# Designing a minibinder for a bacterial TNase-like domain

A tyrosine juts from one helix of this bacterial TNase-like domain-containing protein, its broad ring set among valines and aspartates. Our starting design, an 88-residue minibinder, lays a β-sheet along that helix. Every structure and every verdict on binding here is a computed prediction, untested by experiment.

Target sequence: MYEYKAKIIEVYDGDTFTFEVDLGFSITVKEKIRLAGINTPEVRGKSKLEGIVVRDYVRDIILGKEVTIQVFKKGKFGRYIAYVFFDASFMTNGEEGIPCNLTEHLLEKNYGVEFMSDRF

Starting binder: QENKDSPSLYVYFQKKKNGGVKAMALLREKGNLEIISNINVLKSKRIVSLIKEAAKAIAKNDEKGVEEIKRKLESLGAEVFIYIEDEQ

Backbone model:
Amino acid sequence: MYEYKAKIIEVYDGDTFTFEVDLGFSITVKEKIRLAGINTPEVRGKSKLEGIVVRDYVRDIILGKEVTIQVFKKGKFGRYIAYVFFDASFMTNGEEGIPCNLTEHLLEKNYGVEFMSDRF
Amino acid sequence: QENKDSPSLYVYFQKKKNGGVKAMALLREKGNLEIISNINVLKSKRIVSLIKEAAKAIAKNDEKGVEEIKRKLESLGAEVFIYIEDEQ
């Protein structure tokens, strides 16, 4: 299991982000995450309104902030399939220093549906 | 004067092709952010009524009416953001 400290620099929808890691030596890596275990509403098509609202909710939590990324695999299209852990201390239900799993958080709130993409 | 404990209300409208208007909201209270998919469950009857009036103004393309309603919502002590889009 690989865990990385990374900054979220883009949130395209509720389950697709770009992270940035500074490796030192003037090297910066930017890669996309597909959030593991959940599907959020699409920001296009019939669910556009719901998708935009969930995206803005996720942006409020992680955009521009450092998170811990737990990577399962890198997909065919250059996306990492990963869990994202964020510091929930700014929320009334968060405890300082205890990371919150974004997938579990969104599922508990019913802002997405469980998706087991690595099962078939 | 802004109060850091004041609620923030983000209201999202979608103007449907049939002339109806759908609304959703993000409500921040005391550090907690929540999606409101049915605005009728909001605790404040005044806020619900104003959001419904804004939807009627949007259906009529009344931009000044929407701005007036935004100011009325803000006068209730919330920081208010309104987003409007057309159904594609």

That tyrosine is the target's Tyr57. Its helix runs from Lys48 past Asp60, presenting the greasy Leu49, Ile52, Val53 and Val54 between charged groups. Each step makes a replacement in the binder and compares the result with the parent sequence, the best design up to that point.

## Step 1: L26Q

The binder's Leu26, on the second strand, rests against the target's Val53, Asp56 and Tyr57. With glutamine there, the design is predicted to bind far worse, and no reliable bound arrangement emerges. A polar amide is probably a poor match for the valine and the aromatic ring.

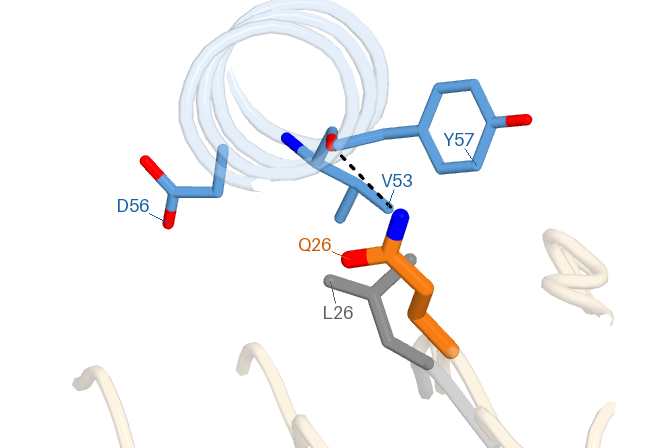
L26Q beside the target's Val53, Asp56 and Tyr57, with the old side chain gray, the new one orange and target residues blue. The close-ups each come from a single predicted structure, whose polar contacts are dashed; some don't hold up in repeat predictions, and the text doesn't count them.

## Step 2: L33G

On the binder's third strand, Leu33 contacts the target's Tyr57 and Asp60. Predicted binding falls sharply with glycine, and the binder has no dependable placement. Removing the side chain likely uncovers the tyrosine, and glycine also tends to destabilize β-strands.

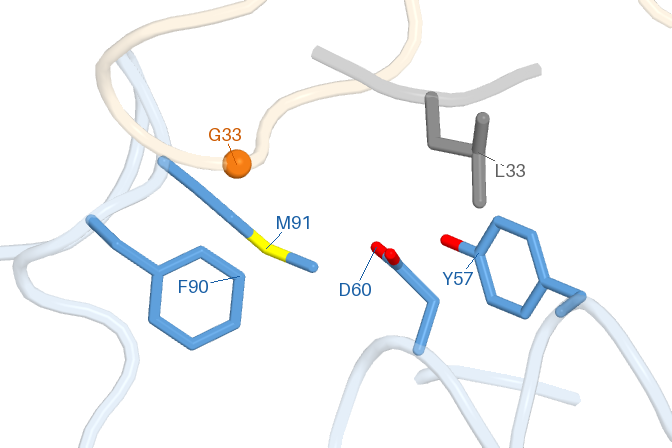
L33G laid onto the parent's pose, with the target's Tyr57, Asp60, Phe90 and Met91.

## Step 3: K22M

The binder's Lys22, on the second strand, leans on the target's Leu49 and forms a salt bridge with Glu50. The methionine variant is expected to bind much worse, and its position on the target is uncertain. Methionine can mimic lysine's hydrocarbon stem but lacks its charge, which suggests that pairing with Glu50 matters.

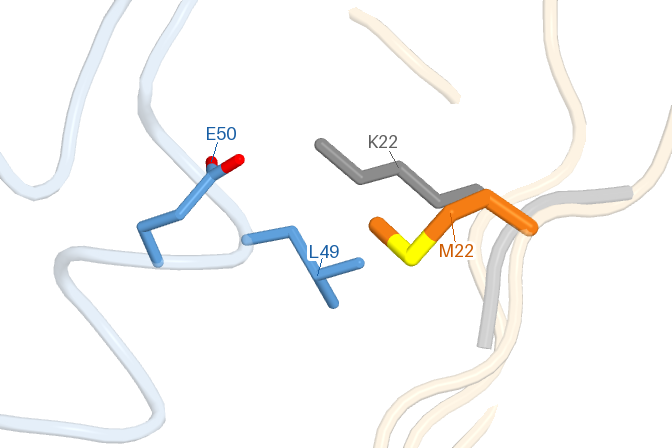
K22M laid onto the parent's pose, near the target's Leu49 and Glu50.

## Step 4: Q14M

Gln14, on the binder's first strand, touches the target's Leu49. With methionine, the design is predicted to bind better, and it becomes the parent sequence.

Met14 lies against both Leu49 and Lys48 of the target, while the binder's Asp86 gains a backbone hydrogen bond to Lys48. A flexible, nonpolar side chain plausibly suits the leucine and the lysine's stem better than an amide does.

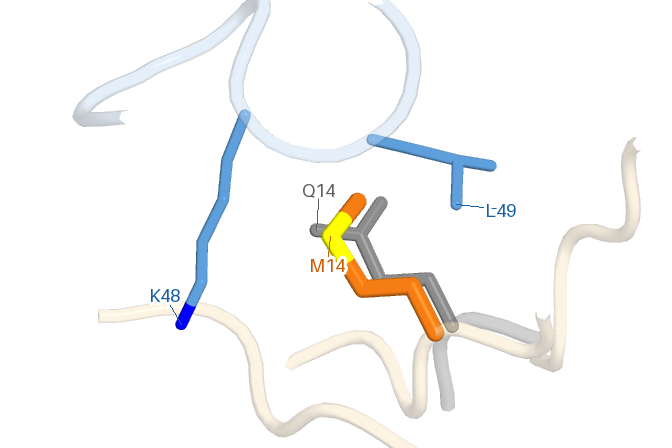
Q14M with the target's Lys48 and Leu49.

## Step 5: G31N

Gly31 sits in a binder loop and only grazes the target's Phe90. Asparagine leaves predicted binding about the same, so the parent sequence stays.

Asn31 touches and hydrogen-bonds to the target's Asn93. However, the binder's Asn32 loses its hydrogen bonds to the target's Thr92, and Leu26 slips off the target's Val53. The gains and losses may simply cancel.

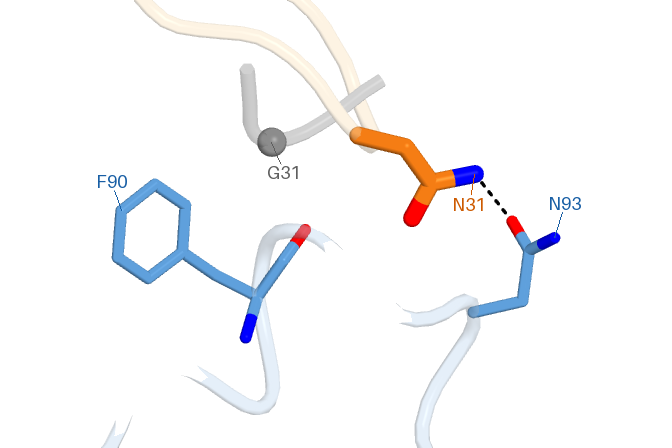
G31N with the target's Phe90 and Asn93.

## Step 6: L33M

This replacement puts methionine in place of the binder's Leu33, which lies against the target's Tyr57 and Asp60. The variant is predicted to bind far worse and finds no convincing pose. Since both glycine and methionine fare badly, the position may need leucine's branched shape as well as a nonpolar side chain.

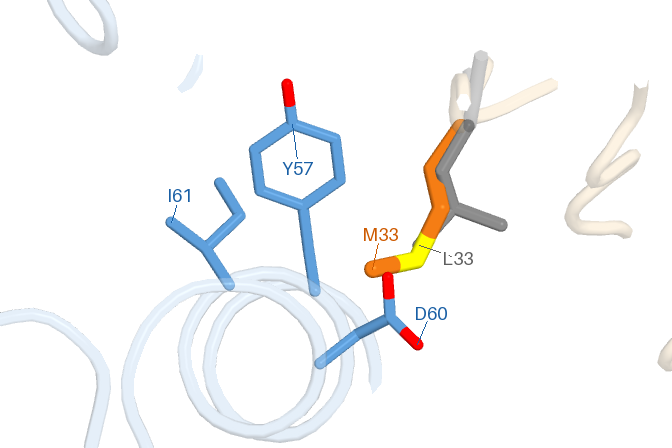
L33M laid onto the parent's pose, with the target's Tyr57, Asp60 and Ile61.

## Step 7: M24V

From the second strand, the binder's Met24 reaches the target's Leu49, Glu50 and Val53. Valine is predicted to bind worse. It still meets Leu49 and Val53 but no longer Glu50, so the shorter side chain probably covers too little of the helix.

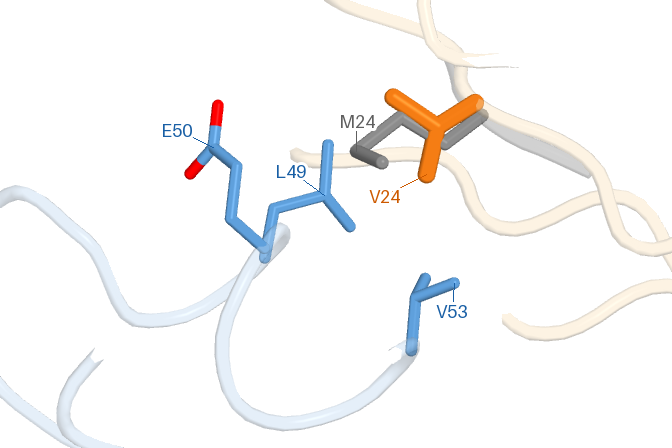
M24V with the target's Leu49, Glu50 and Val53.

## Step 8: N32L

Asn32, at the start of the binder's third strand, touches the target's Thr92 and hydrogen-bonds to it, backbone included. Leucine makes predicted binding much worse, leaving no trustworthy model of the complex.

Leucine's side chain cannot form those bonds, but step 5 loses them at little cost, so that is an incomplete explanation. Asparagine may also help shape the adjoining binder loop.

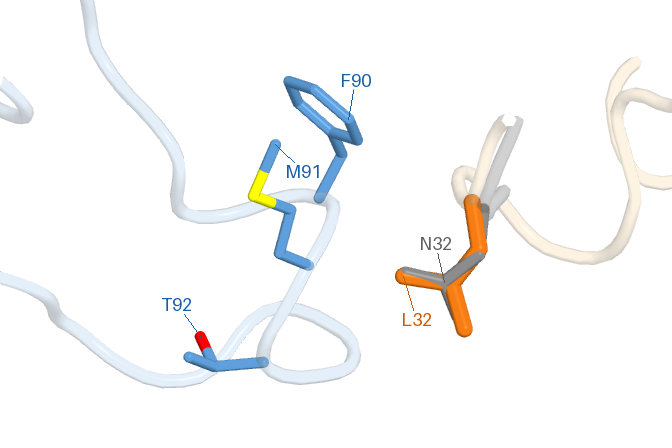
N32L near the target's Phe90, Met91 and Thr92.

## Step 9: G31W

Here tryptophan replaces the binder's Gly31, the loop residue that brushes the target's Phe90. The design is expected to bind far worse, with no well-defined docking position. Asparagine is tolerated here, so glycine is not essential; the large indole may be too bulky for the loop or its surroundings.

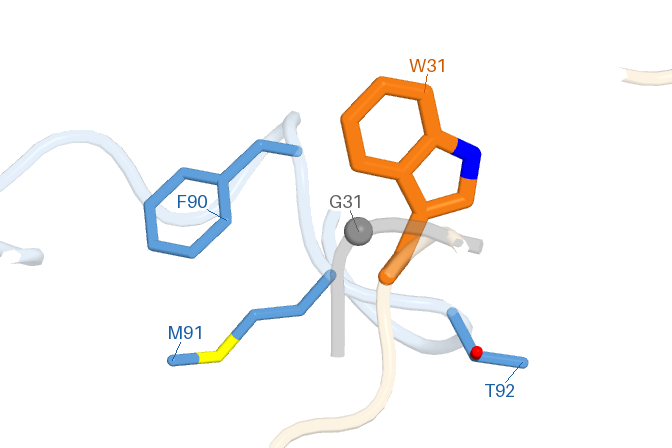
G31W laid onto the parent's pose, near the target's Phe90, Met91 and Thr92.

## Step 10: M24Y

The binder's Met24, which spans the target's Leu49, Glu50 and Val53, becomes tyrosine. Predicted binding is far worse.

Tyr24 keeps those neighbors and even adds a hydrogen bond to Glu50. Elsewhere, the binder's Leu26 loses the target's Val53, and Gly31 bonds to the target's Thr92 as Asn32 partly lets go. These contacts do not account for so large a drop. Taken with valine, the result suggests that the position needs length without a rigid ring.

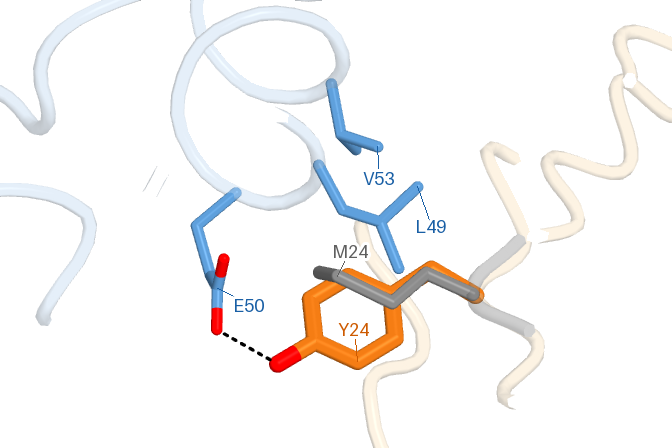
M24Y with the target's Leu49, Glu50 and Val53.

## Step 11: L26H

Histidine takes the place of the binder's Leu26, amid the target's Val53, Asp56 and Tyr57. This variant is predicted to bind much worse, and its bound geometry is unresolved. Like glutamine, histidine brings polar atoms to a spot that seems to prefer a nonpolar side chain.

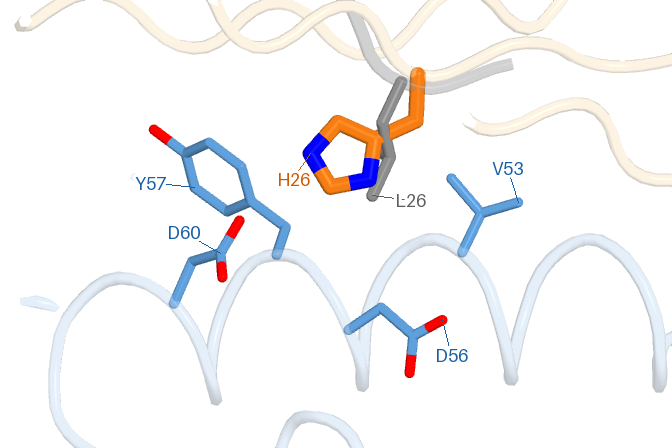
L26H with the target's Val53, Asp56, Tyr57 and Asp60.

## Step 12: A23K

Ala23, on the binder's second strand, makes only glancing contact with the target's Leu49. With lysine, predicted binding drops steeply and no credible pose remains.

The contacts offer little explanation. Side chains alternate sides along a strand, and the binder's Lys22 and Met24 face the target, so lysine here may push a charge into the binder's own core.

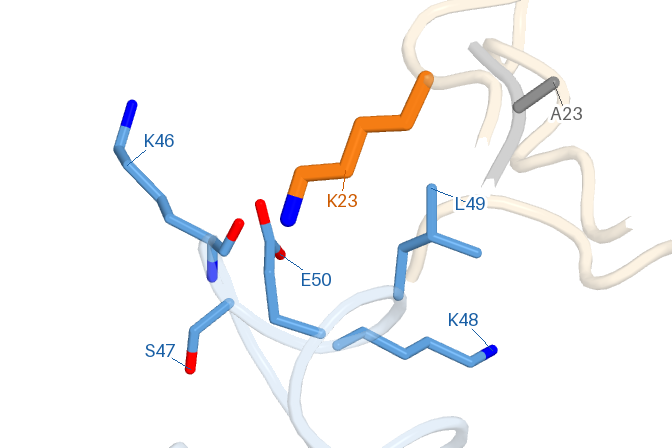
A23K laid onto the parent's pose, near the target's Lys46, Ser47, Lys48, Leu49 and Glu50.

## Step 13: D86E

Asp86, in the binder's C-terminal tail, makes a backbone hydrogen bond with the target's Lys48. Glutamate is predicted to bind about equally well and is not carried forward. The bond persists, as one might expect of a replacement that keeps both the backbone and the charge.

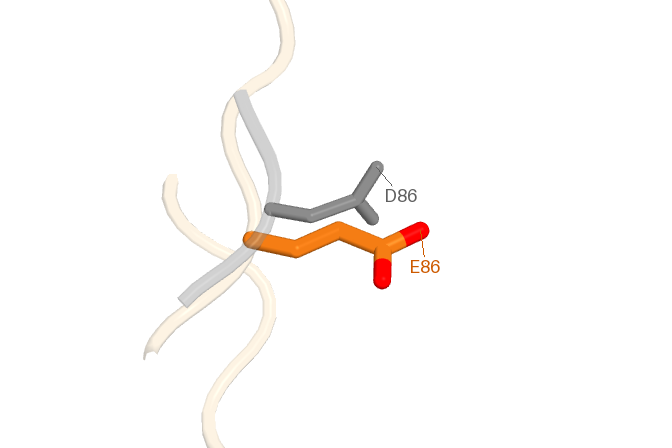
D86E, with no target residue close enough to be drawn.

## Step 14: L26F

Phenylalanine now stands in for the binder's Leu26, the neighbor of the target's Val53, Asp56 and Tyr57. The prediction is for far worse binding.

Phe26 touches the target's Tyr57 and Asp60, giving up Val53 and Asp56. The binder's Gly31 and Leu33 gain backbone hydrogen bonds to the target's Thr92 and Lys109, respectively, while Asn32 loosens its hold on Thr92. Being nonpolar is apparently not enough: the ring seems unable to sit where leucine does.

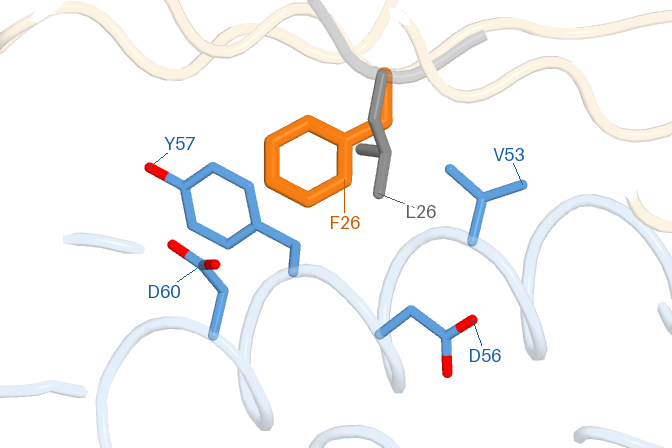
L26F with the target's Val53, Asp56, Tyr57 and Asp60.

## Step 15: I84D

Ile84, on the binder's fourth strand, has no lasting contact with the target. The aspartate variant is predicted to bind better and becomes the parent sequence, carrying Q14M/I84D.

Asp84 makes a backbone hydrogen bond to the target's Lys48. The binder's Tyr83 settles against the target's Lys48 and Ile52, and Asp86 also closes in on Lys48. Meanwhile, the binder's Glu85 loses its salt bridge to that lysine, and Asn32 draws away from the target's Thr92. The benefit probably comes from the strand's end rearranging around Lys48, perhaps helped by the added negative charge.

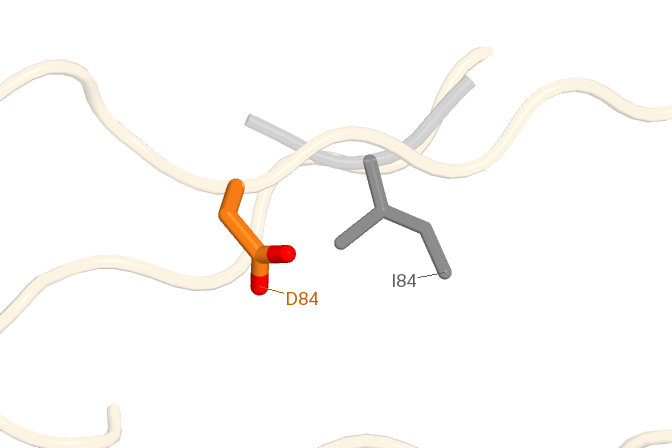
I84D with the old binder laid onto the new pose, and no target residue close enough to be drawn.

## Step 16: L26M

The binder's Leu26, still against the target's Val53, Asp56 and Tyr57, becomes methionine. Predicted binding is essentially unchanged, and the parent sequence keeps leucine.

Met26 preserves the same contacts. The binder's Asn32 regains a hydrogen bond to the backbone of the target's Thr92, while Tyr83 and Asp86 lose contacts with the target's Lys48, including Asp86's salt bridge. Unlike glutamine, histidine or phenylalanine, methionine is both nonpolar and pliable, which likely lets it fill leucine's space.

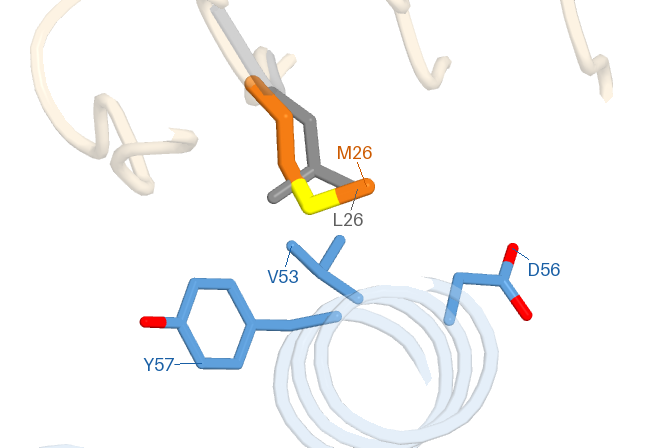
L26M with the target's Val53, Asp56 and Tyr57.

## Step 17: R28F

Arg28, on the binder's second strand, forms a salt bridge with the target's Asp60. With phenylalanine the design is expected to bind about as well, so the parent sequence stands.

Phe28 rests on the target's Phe90 instead, and the binder's Lys30 and Gly31 gain backbone hydrogen bonds to the target's Thr92. The binder's Leu26 and Leu33 lose the target's Val53 and Asp60, respectively. The new aromatic contact and hydrogen bonds may make up for the missing salt bridge.

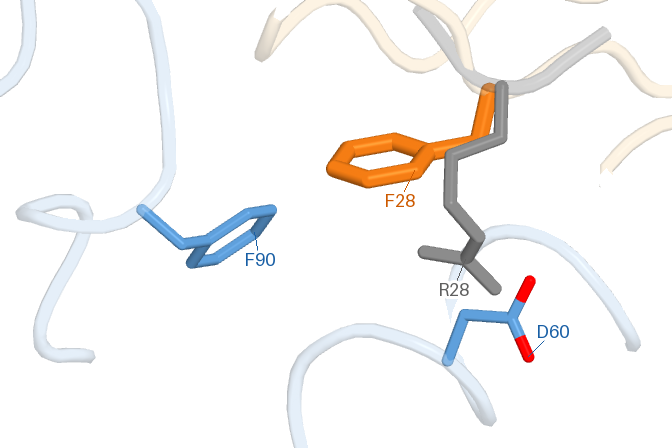
R28F with the target's Asp60 and Phe90.

## What this target wants

The best design is Q14M/I84D. It is predicted to bind far better than the starting design, and its interface is modelled with confidence.

Final binder: QENKDSPSLYVYFMKKKNGGVKAMALLREKGNLEIISNINVLKSKRIVSLIKEAAKAIAKNDEKGVEEIKRKLESLGAEVFIYDEDEQ

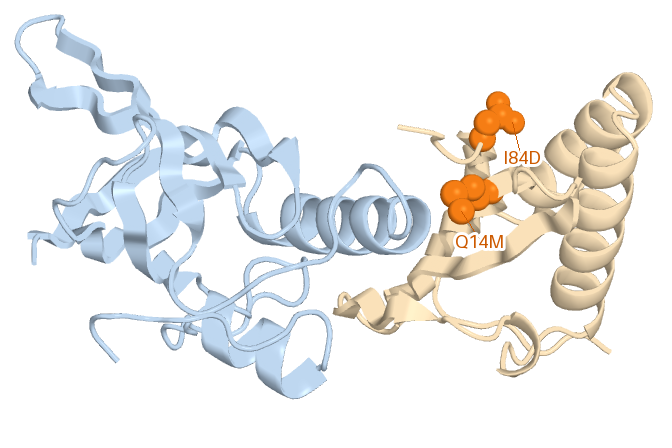
The final complex, with the target pale blue, the binder pale orange and the side chains that differ from the start as orange spheres.

The predictions favor a closely fitted, nonpolar surface along the target's helix. On the binder, that means methionine at 14 and 24 around the target's Leu49, leucine or methionine at 26 between Val53 and Tyr57, and leucine at 33 beside Tyr57. The binder's Tyr12 and Ile35 also contact the helix and hydrogen-bond to the target's Asp56 and Tyr111, respectively (Ile35 through its backbone), though neither is varied here.

Around the edges, the predictions favor the binder's Lys22 opposite the target's Glu50, asparagine over leucine at binder position 32, and aspartate at 84, with Tyr83, Asp84 and Asp86 gathered around the target's Lys48. The binder's Arg28 appears replaceable, at least by phenylalanine.

They disfavor rings at binder positions 24 and 26, polar side chains at 26, shortening at 24, glycine or methionine at 33, and loss of the charge at 22. Even positions that hardly meet the target call for care: avoid lysine at 23 and tryptophan at 31.